Antibody Fv variants against a DUF5666 domain-containing protein

The target is a DUF5666 domain-containing protein from Ectothiorhodospiraceae.

Target sequence: MRGTVTLFNSEDGVAAVETEHGEFTVLGIMDDDAVAVGDIITGDLESLDYQVMNNETRGVSLSVYVEDTELPLEEAEQKLQ

Starting Fv, numbered sequentially along each chain: VH: QVQLQESGPGLVKPSETLSLTCTVSGFIVSLFSLHWVRQAPGKGLEWLGVIRSKGRTYYNTPFTSRLTISVDTSKNQFSLKLSSVTAADTAVYYCARIRGDNFDHWGQGTLVTVSS VL: EIVLTQSPDFQSVTPKEKVTITCRASQSVELALHWYQQKPDQSPKLLIKHASTLASGIPSRFSGSGSGTDFTLTINSLEAEDAATYYCQQSYGSQKTFGQGTKLEIK

All structures and binding effects described here are computed predictions, and none has been measured in an experiment.

Trial 1 makes the edit VL H50Y in CDR-L2, and predicted binding stays about the same. The histidine rests against target M30, and the larger tyrosine ring reaches target I29 as well. Elsewhere, VL L31 meets target M30, VL K49 gains a hydrogen bond to the backbone of target D12, and VL K96 loses one to target Y65. VH K54 trades its hydrogen bond to the target T69 backbone for a salt bridge with target D68. Either ring seems to suit the methionine, and the starting design remains the incumbent.

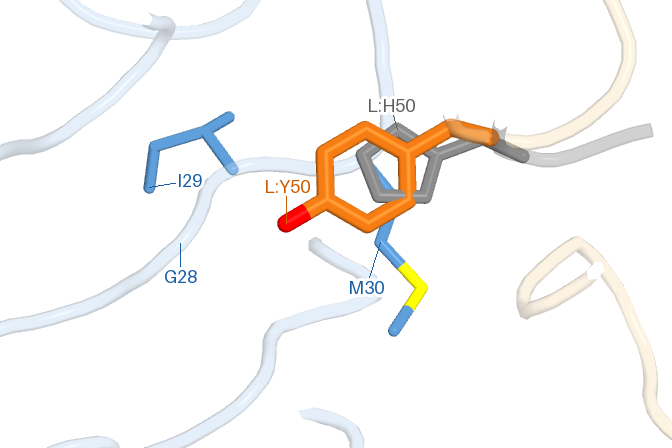
VL H50Y beside target G28, I29 and M30, with the old side chain in gray, the new one in orange and target residues in blue. Each close-up shows one of several predicted models, with close polar atoms joined by dashes; the text goes by what most predictions agree on, which may be fewer bonds.

Trial 2, VH F32E in CDR-H1, is predicted to bind far worse. The phenylalanine lies against target K79, whereas the glutamate variant cannot be placed reliably on the target. A carboxylate might look like a natural partner for lysine, but the result suggests that this site relies on a ring covering the lysine's hydrocarbon stem.

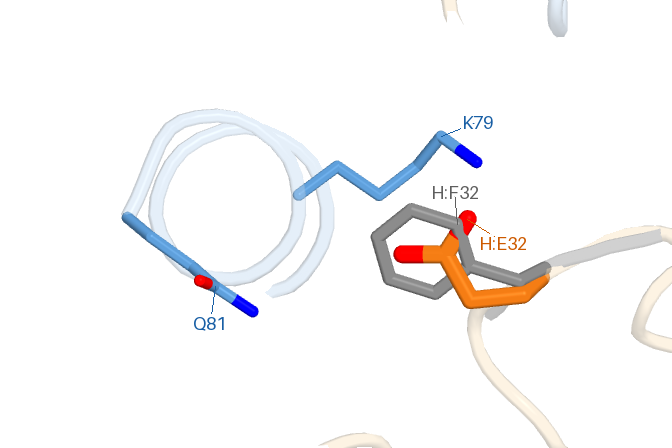
VH F32E laid onto the incumbent's pose, with target K79 and Q81.

Trial 3 tests VH R99Y in CDR-H3, which is expected to hurt badly. The arginine touches target D12 and V14, forms a salt bridge with that aspartate and donates a hydrogen bond to the backbone of target K79. With tyrosine the binding arrangement is uncertain, so there are no new contacts to read. A broad, rigid ring may fit poorly where the flexible arginine lies.

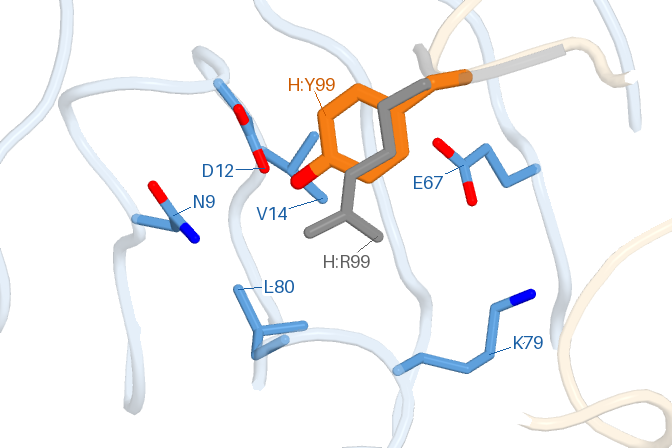
VH R99Y overlaid on the incumbent's pose, near target D12, V14 and K79.

In trial 4, VH L31K in CDR-H1 is predicted to bind much worse than the incumbent. The leucine sits on a target helix, against E75, Q78 and K79, and its backbone hydrogen-bonds to that lysine. The variant has no dependable pose. Although a lysine could in principle pair with target E75, it probably covers the helix surface less well than a branched, nonpolar side chain.

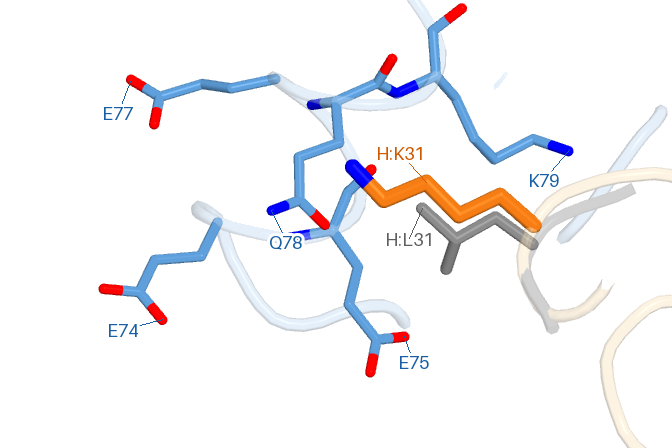
VH L31K placed on the incumbent's pose, alongside target E75, Q78 and K79.

Trial 5 introduces VH R52I in CDR-H2, and the prediction is for far worse binding. The arginine forms a salt bridge with D49 in a target loop. Isoleucine has neither the charge nor the reach for that pairing, a plausible cause of the loss, though the variant's modelled complex is too uncertain to confirm it.

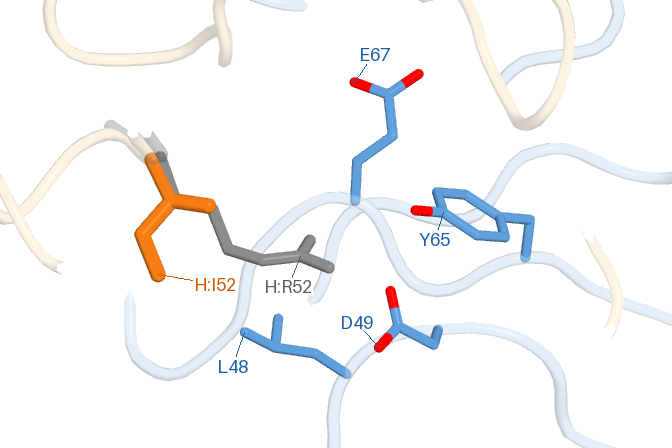
VH R52I laid onto the incumbent's pose, with target L48, D49, Y65 and E67.

Trial 6 tries VH R52K at the same position. It is predicted to bind worse, a smaller setback than with isoleucine. Lysine keeps a positive charge that could answer target D49, yet no trustworthy pose emerges. Charge alone appears insufficient, and arginine's longer reach and flat, hydrogen-bonding guanidinium group may both matter.

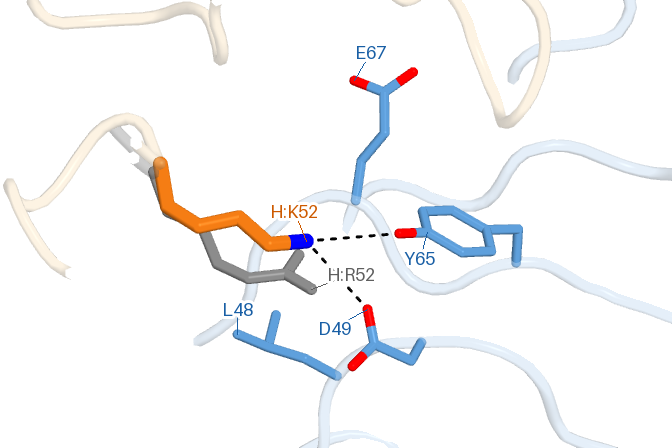
VH R52K with target L48, D49, Y65 and E67.

Trial 7, VH R99N in CDR-H3, is expected to hurt severely. Asparagine is neutral and short, so it is unlikely to reproduce the arginine's contacts with target D12, V14 and the K79 backbone. Where the variant sits is unresolved. Bulk cannot be the only concern at this position, since a small polar amide fares as poorly as tyrosine.

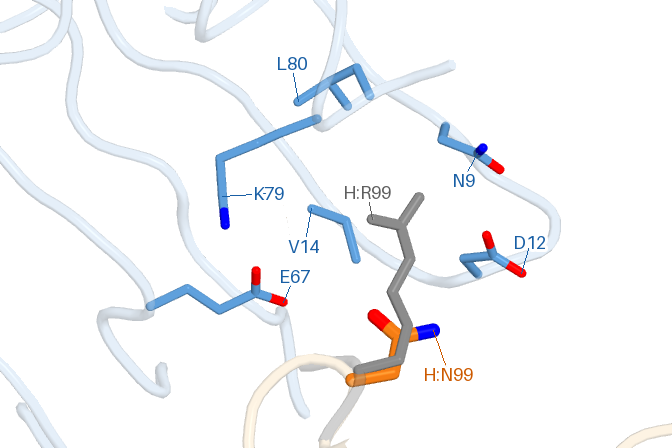
VH R99N overlaid on the incumbent's pose, near target D12, V14 and K79.

With VH L31E in CDR-H1, trial 8 is predicted to bind far worse. The leucine's fit against target E75, Q78 and K79 gives way to a complex with no reliable arrangement. Both a positive and a negative side chain have now done badly here, which points to the loss of nonpolar packing more than to any one repulsion.

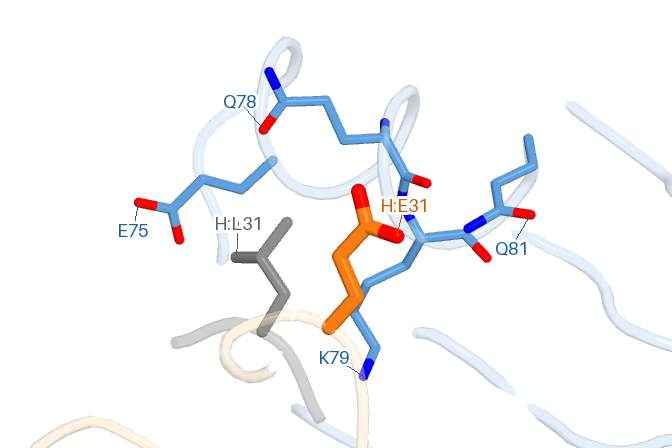
VH L31E placed on the incumbent's pose, beside target E75, Q78, K79 and Q81.

Trial 9 makes VH R99T in CDR-H3 and leaves predicted binding essentially unchanged. Threonine still touches target D12, but the salt bridge, the target V14 contact and the hydrogen bond to the target K79 backbone are gone. VH I28 also parts from target Q78, and VH L31 stops packing against target K79. The arginine's salt bridge therefore appears dispensable. Threonine's compact, branched shape may suit the loop better than asparagine or tyrosine, but the contacts do not explain the difference. The incumbent keeps arginine.

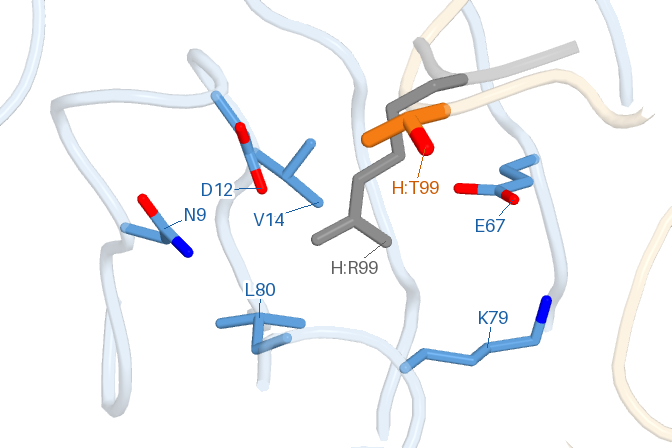
VH R99T among target D12, V14, E67 and K79.

Trial 10 is VH F32K in CDR-H1, an edit expected to hurt. It removes the ring that lies on target K79 and brings a like charge near that residue, and the resulting pose is doubtful. Because glutamate also loses here, the missing aromatic surface is the simpler explanation. The starting design is still the incumbent.

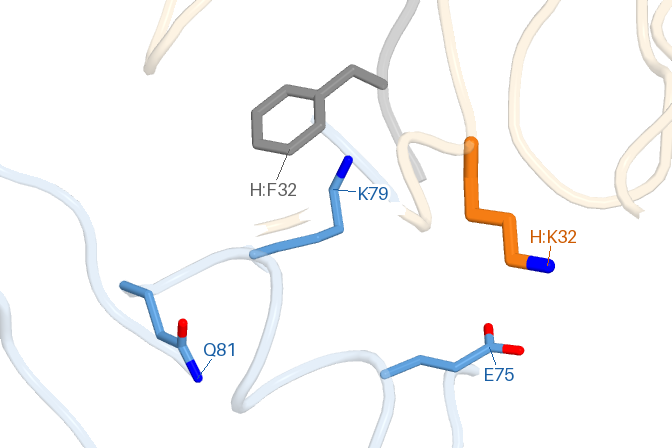
VH F32K near target E75, K79 and Q81.

Trial 11, VL E30D in CDR-L1, is predicted to bind better. The glutamate leans on target Y50 and hydrogen-bonds to it. Aspartate keeps both interactions and adds a hydrogen bond to target S63. Being shorter by one methylene, it may hold the same charge where both strand residues can reach it, with less flexibility to give up. Neighbouring VL L31 gains contact with target M30, while VL K96 loses its hydrogen bond to target Y65. This variant becomes the incumbent.

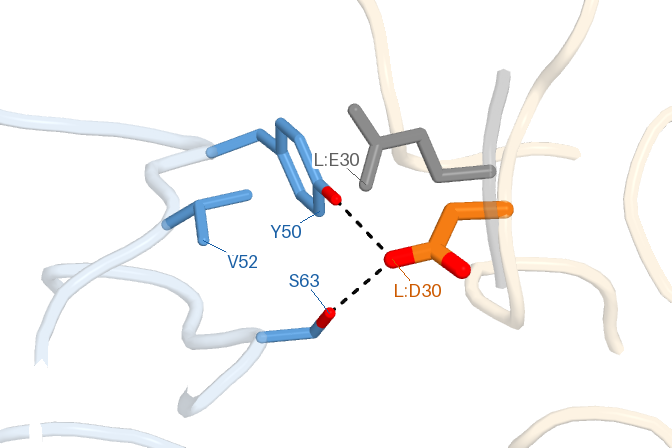
VL E30D with target Y50, V52 and S63.

In trial 12, VH G100R in CDR-H3 is predicted to bind worse. The glycine only grazes target V14, G28, Y65 and E67. Arginine forms a salt bridge with target D32, lies against target G13 and G28, and hydrogen-bonds to the backbones of target D12 and I29. Its own backbone bonds to target E67, and VH D101 picks up target M30. These added contacts do not account for the outcome. Confining a long, charged side chain and losing glycine's backbone freedom may cost more than they return, and glycine stays.

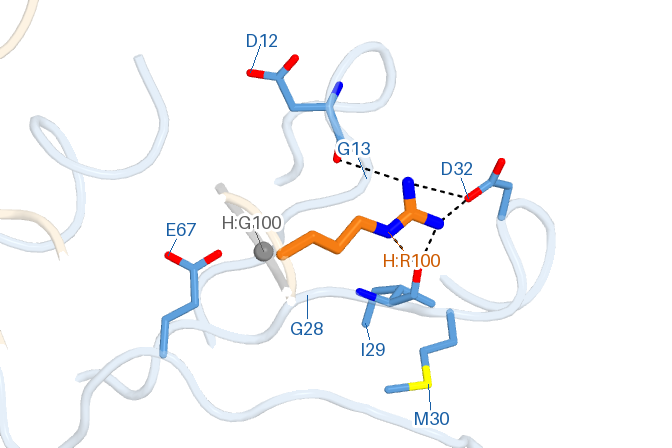
VH G100R among target D12, G13, G28, I29, D32 and E67.

Trial 13 brings VL S94K into CDR-L3 and is expected to help. The serine has no consistent contact with the target, while lysine just reaches target D49. The backbone of VH G100 also gains a hydrogen bond to target E67. The lysine's contact is slight, but opposite charges attract at a distance, so it plausibly suits this acidic surface. The edit joins VL E30D in the incumbent.

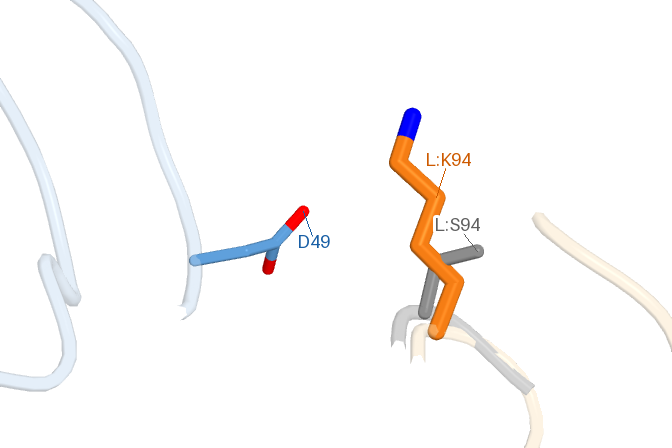
VL S94K and target D49.

Trial 14, VL Y92F in CDR-L3, makes no appreciable difference to predicted binding. Both rings rest on target Y50, which suggests that the hydroxyl contributes little. Elsewhere, a hydrogen bond between VL S56 and target E11 disappears. The incumbent retains tyrosine.

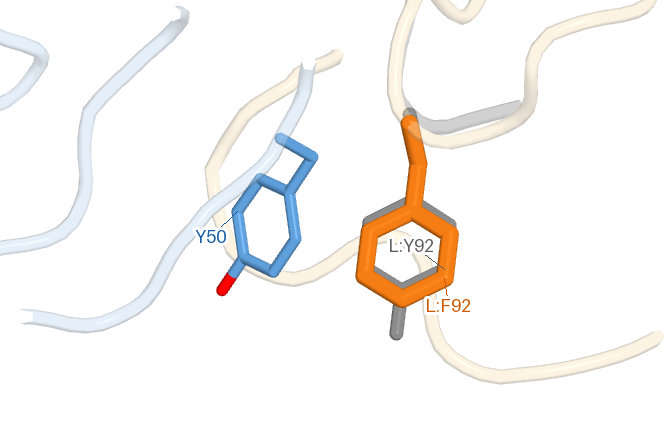
VL Y92F beside target Y50.

Trial 15 tests VH D101A in CDR-H3, and the variant is predicted to bind better. Alanine touches target Y65 as the aspartate does, and VH I98, VL S91 and VL K96 now gather against the same tyrosine. VH I28 loses its contact with target Q78. A small, neutral side chain may let both chains close around the ring, and it also removes a negative charge facing an acidic target. The trial does not separate these effects. The edit is carried into the incumbent.

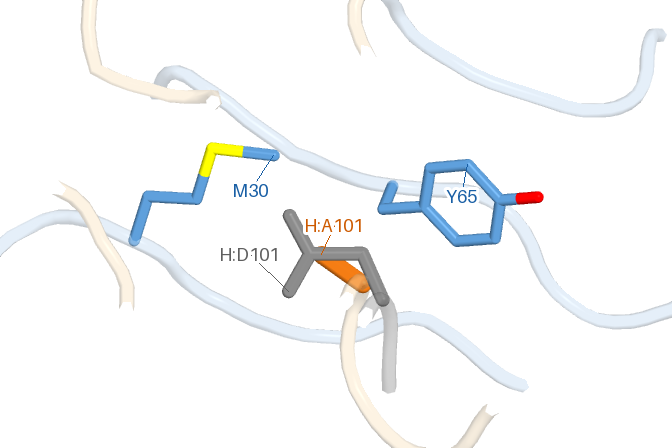
VH D101A with target M30 and Y65.

Trial 16 makes VL T53V in CDR-L2, which is expected to be neutral. Threonine only brushes target D32, whereas the similarly shaped valine sits against it, and VH A101 gains contact with target M30. A nonpolar group probably has little to offer a carboxylate, even at closer range. The edit is not kept.

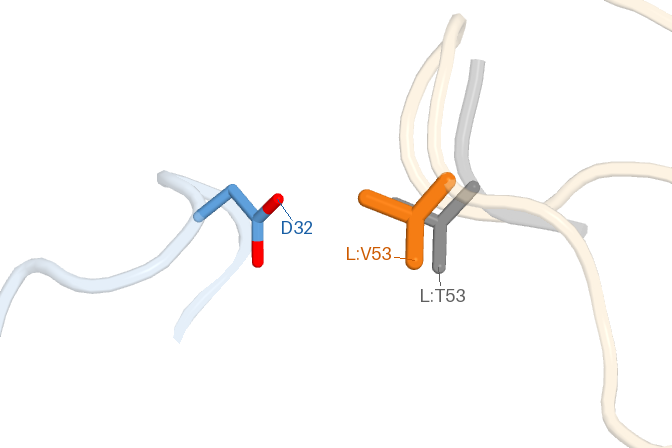
VL T53V next to target D32.

The best design overall is the incumbent from trial 15, carrying VL E30D, VL S94K and VH D101A. It is predicted to bind far better than the start, and in its confidently modelled interface VL K94 forms a salt bridge with target D49.

Final Fv: VH: QVQLQESGPGLVKPSETLSLTCTVSGFIVSLFSLHWVRQAPGKGLEWLGVIRSKGRTYYNTPFTSRLTISVDTSKNQFSLKLSSVTAADTAVYYCARIRGANFDHWGQGTLVTVSS VL: EIVLTQSPDFQSVTPKEKVTITCRASQSVDLALHWYQQKPDQSPKLLIKHASTLASGIPSRFSGSGSGTDFTLTINSLEAEDAATYYCQQSYGKQKTFGQGTKLEIK

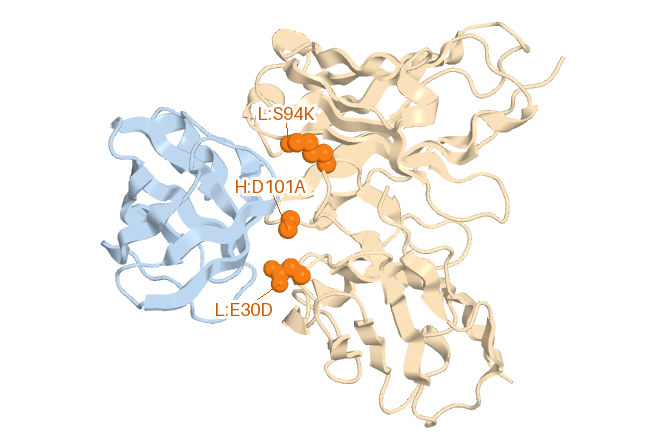
The whole final complex, with the target in pale blue, the binder in pale orange and the side chains of VL D30, VL K94 and VH A101 as orange spheres.

Against this target, the predictions favor nonpolar side chains on the helix bearing E75, Q78 and K79, with leucine at VH 31 and phenylalanine at VH 32. They favor positive charge near target D49, specifically arginine at VH 52, supported by lysine at VL 94. Target Y50 is best served by a short acid at VL 30, which also reaches target S63, alongside tyrosine or phenylalanine at VL 92. At target Y65, a small, neutral alanine is preferred to aspartate at VH 101, with both chains packing around the ring. VH 99 accepts arginine or threonine beside target D12, while VL 50 and VL 53 tolerate the replacements tried.

The predictions argue against either charge at VH 31 or VH 32, lysine or isoleucine at VH 52, tyrosine or asparagine at VH 99, and arginine in place of the glycine at VH 100. Extra contacts alone are a poor guide here, and the modelled gains come from adjusting side-chain length and charge around an otherwise preserved interface.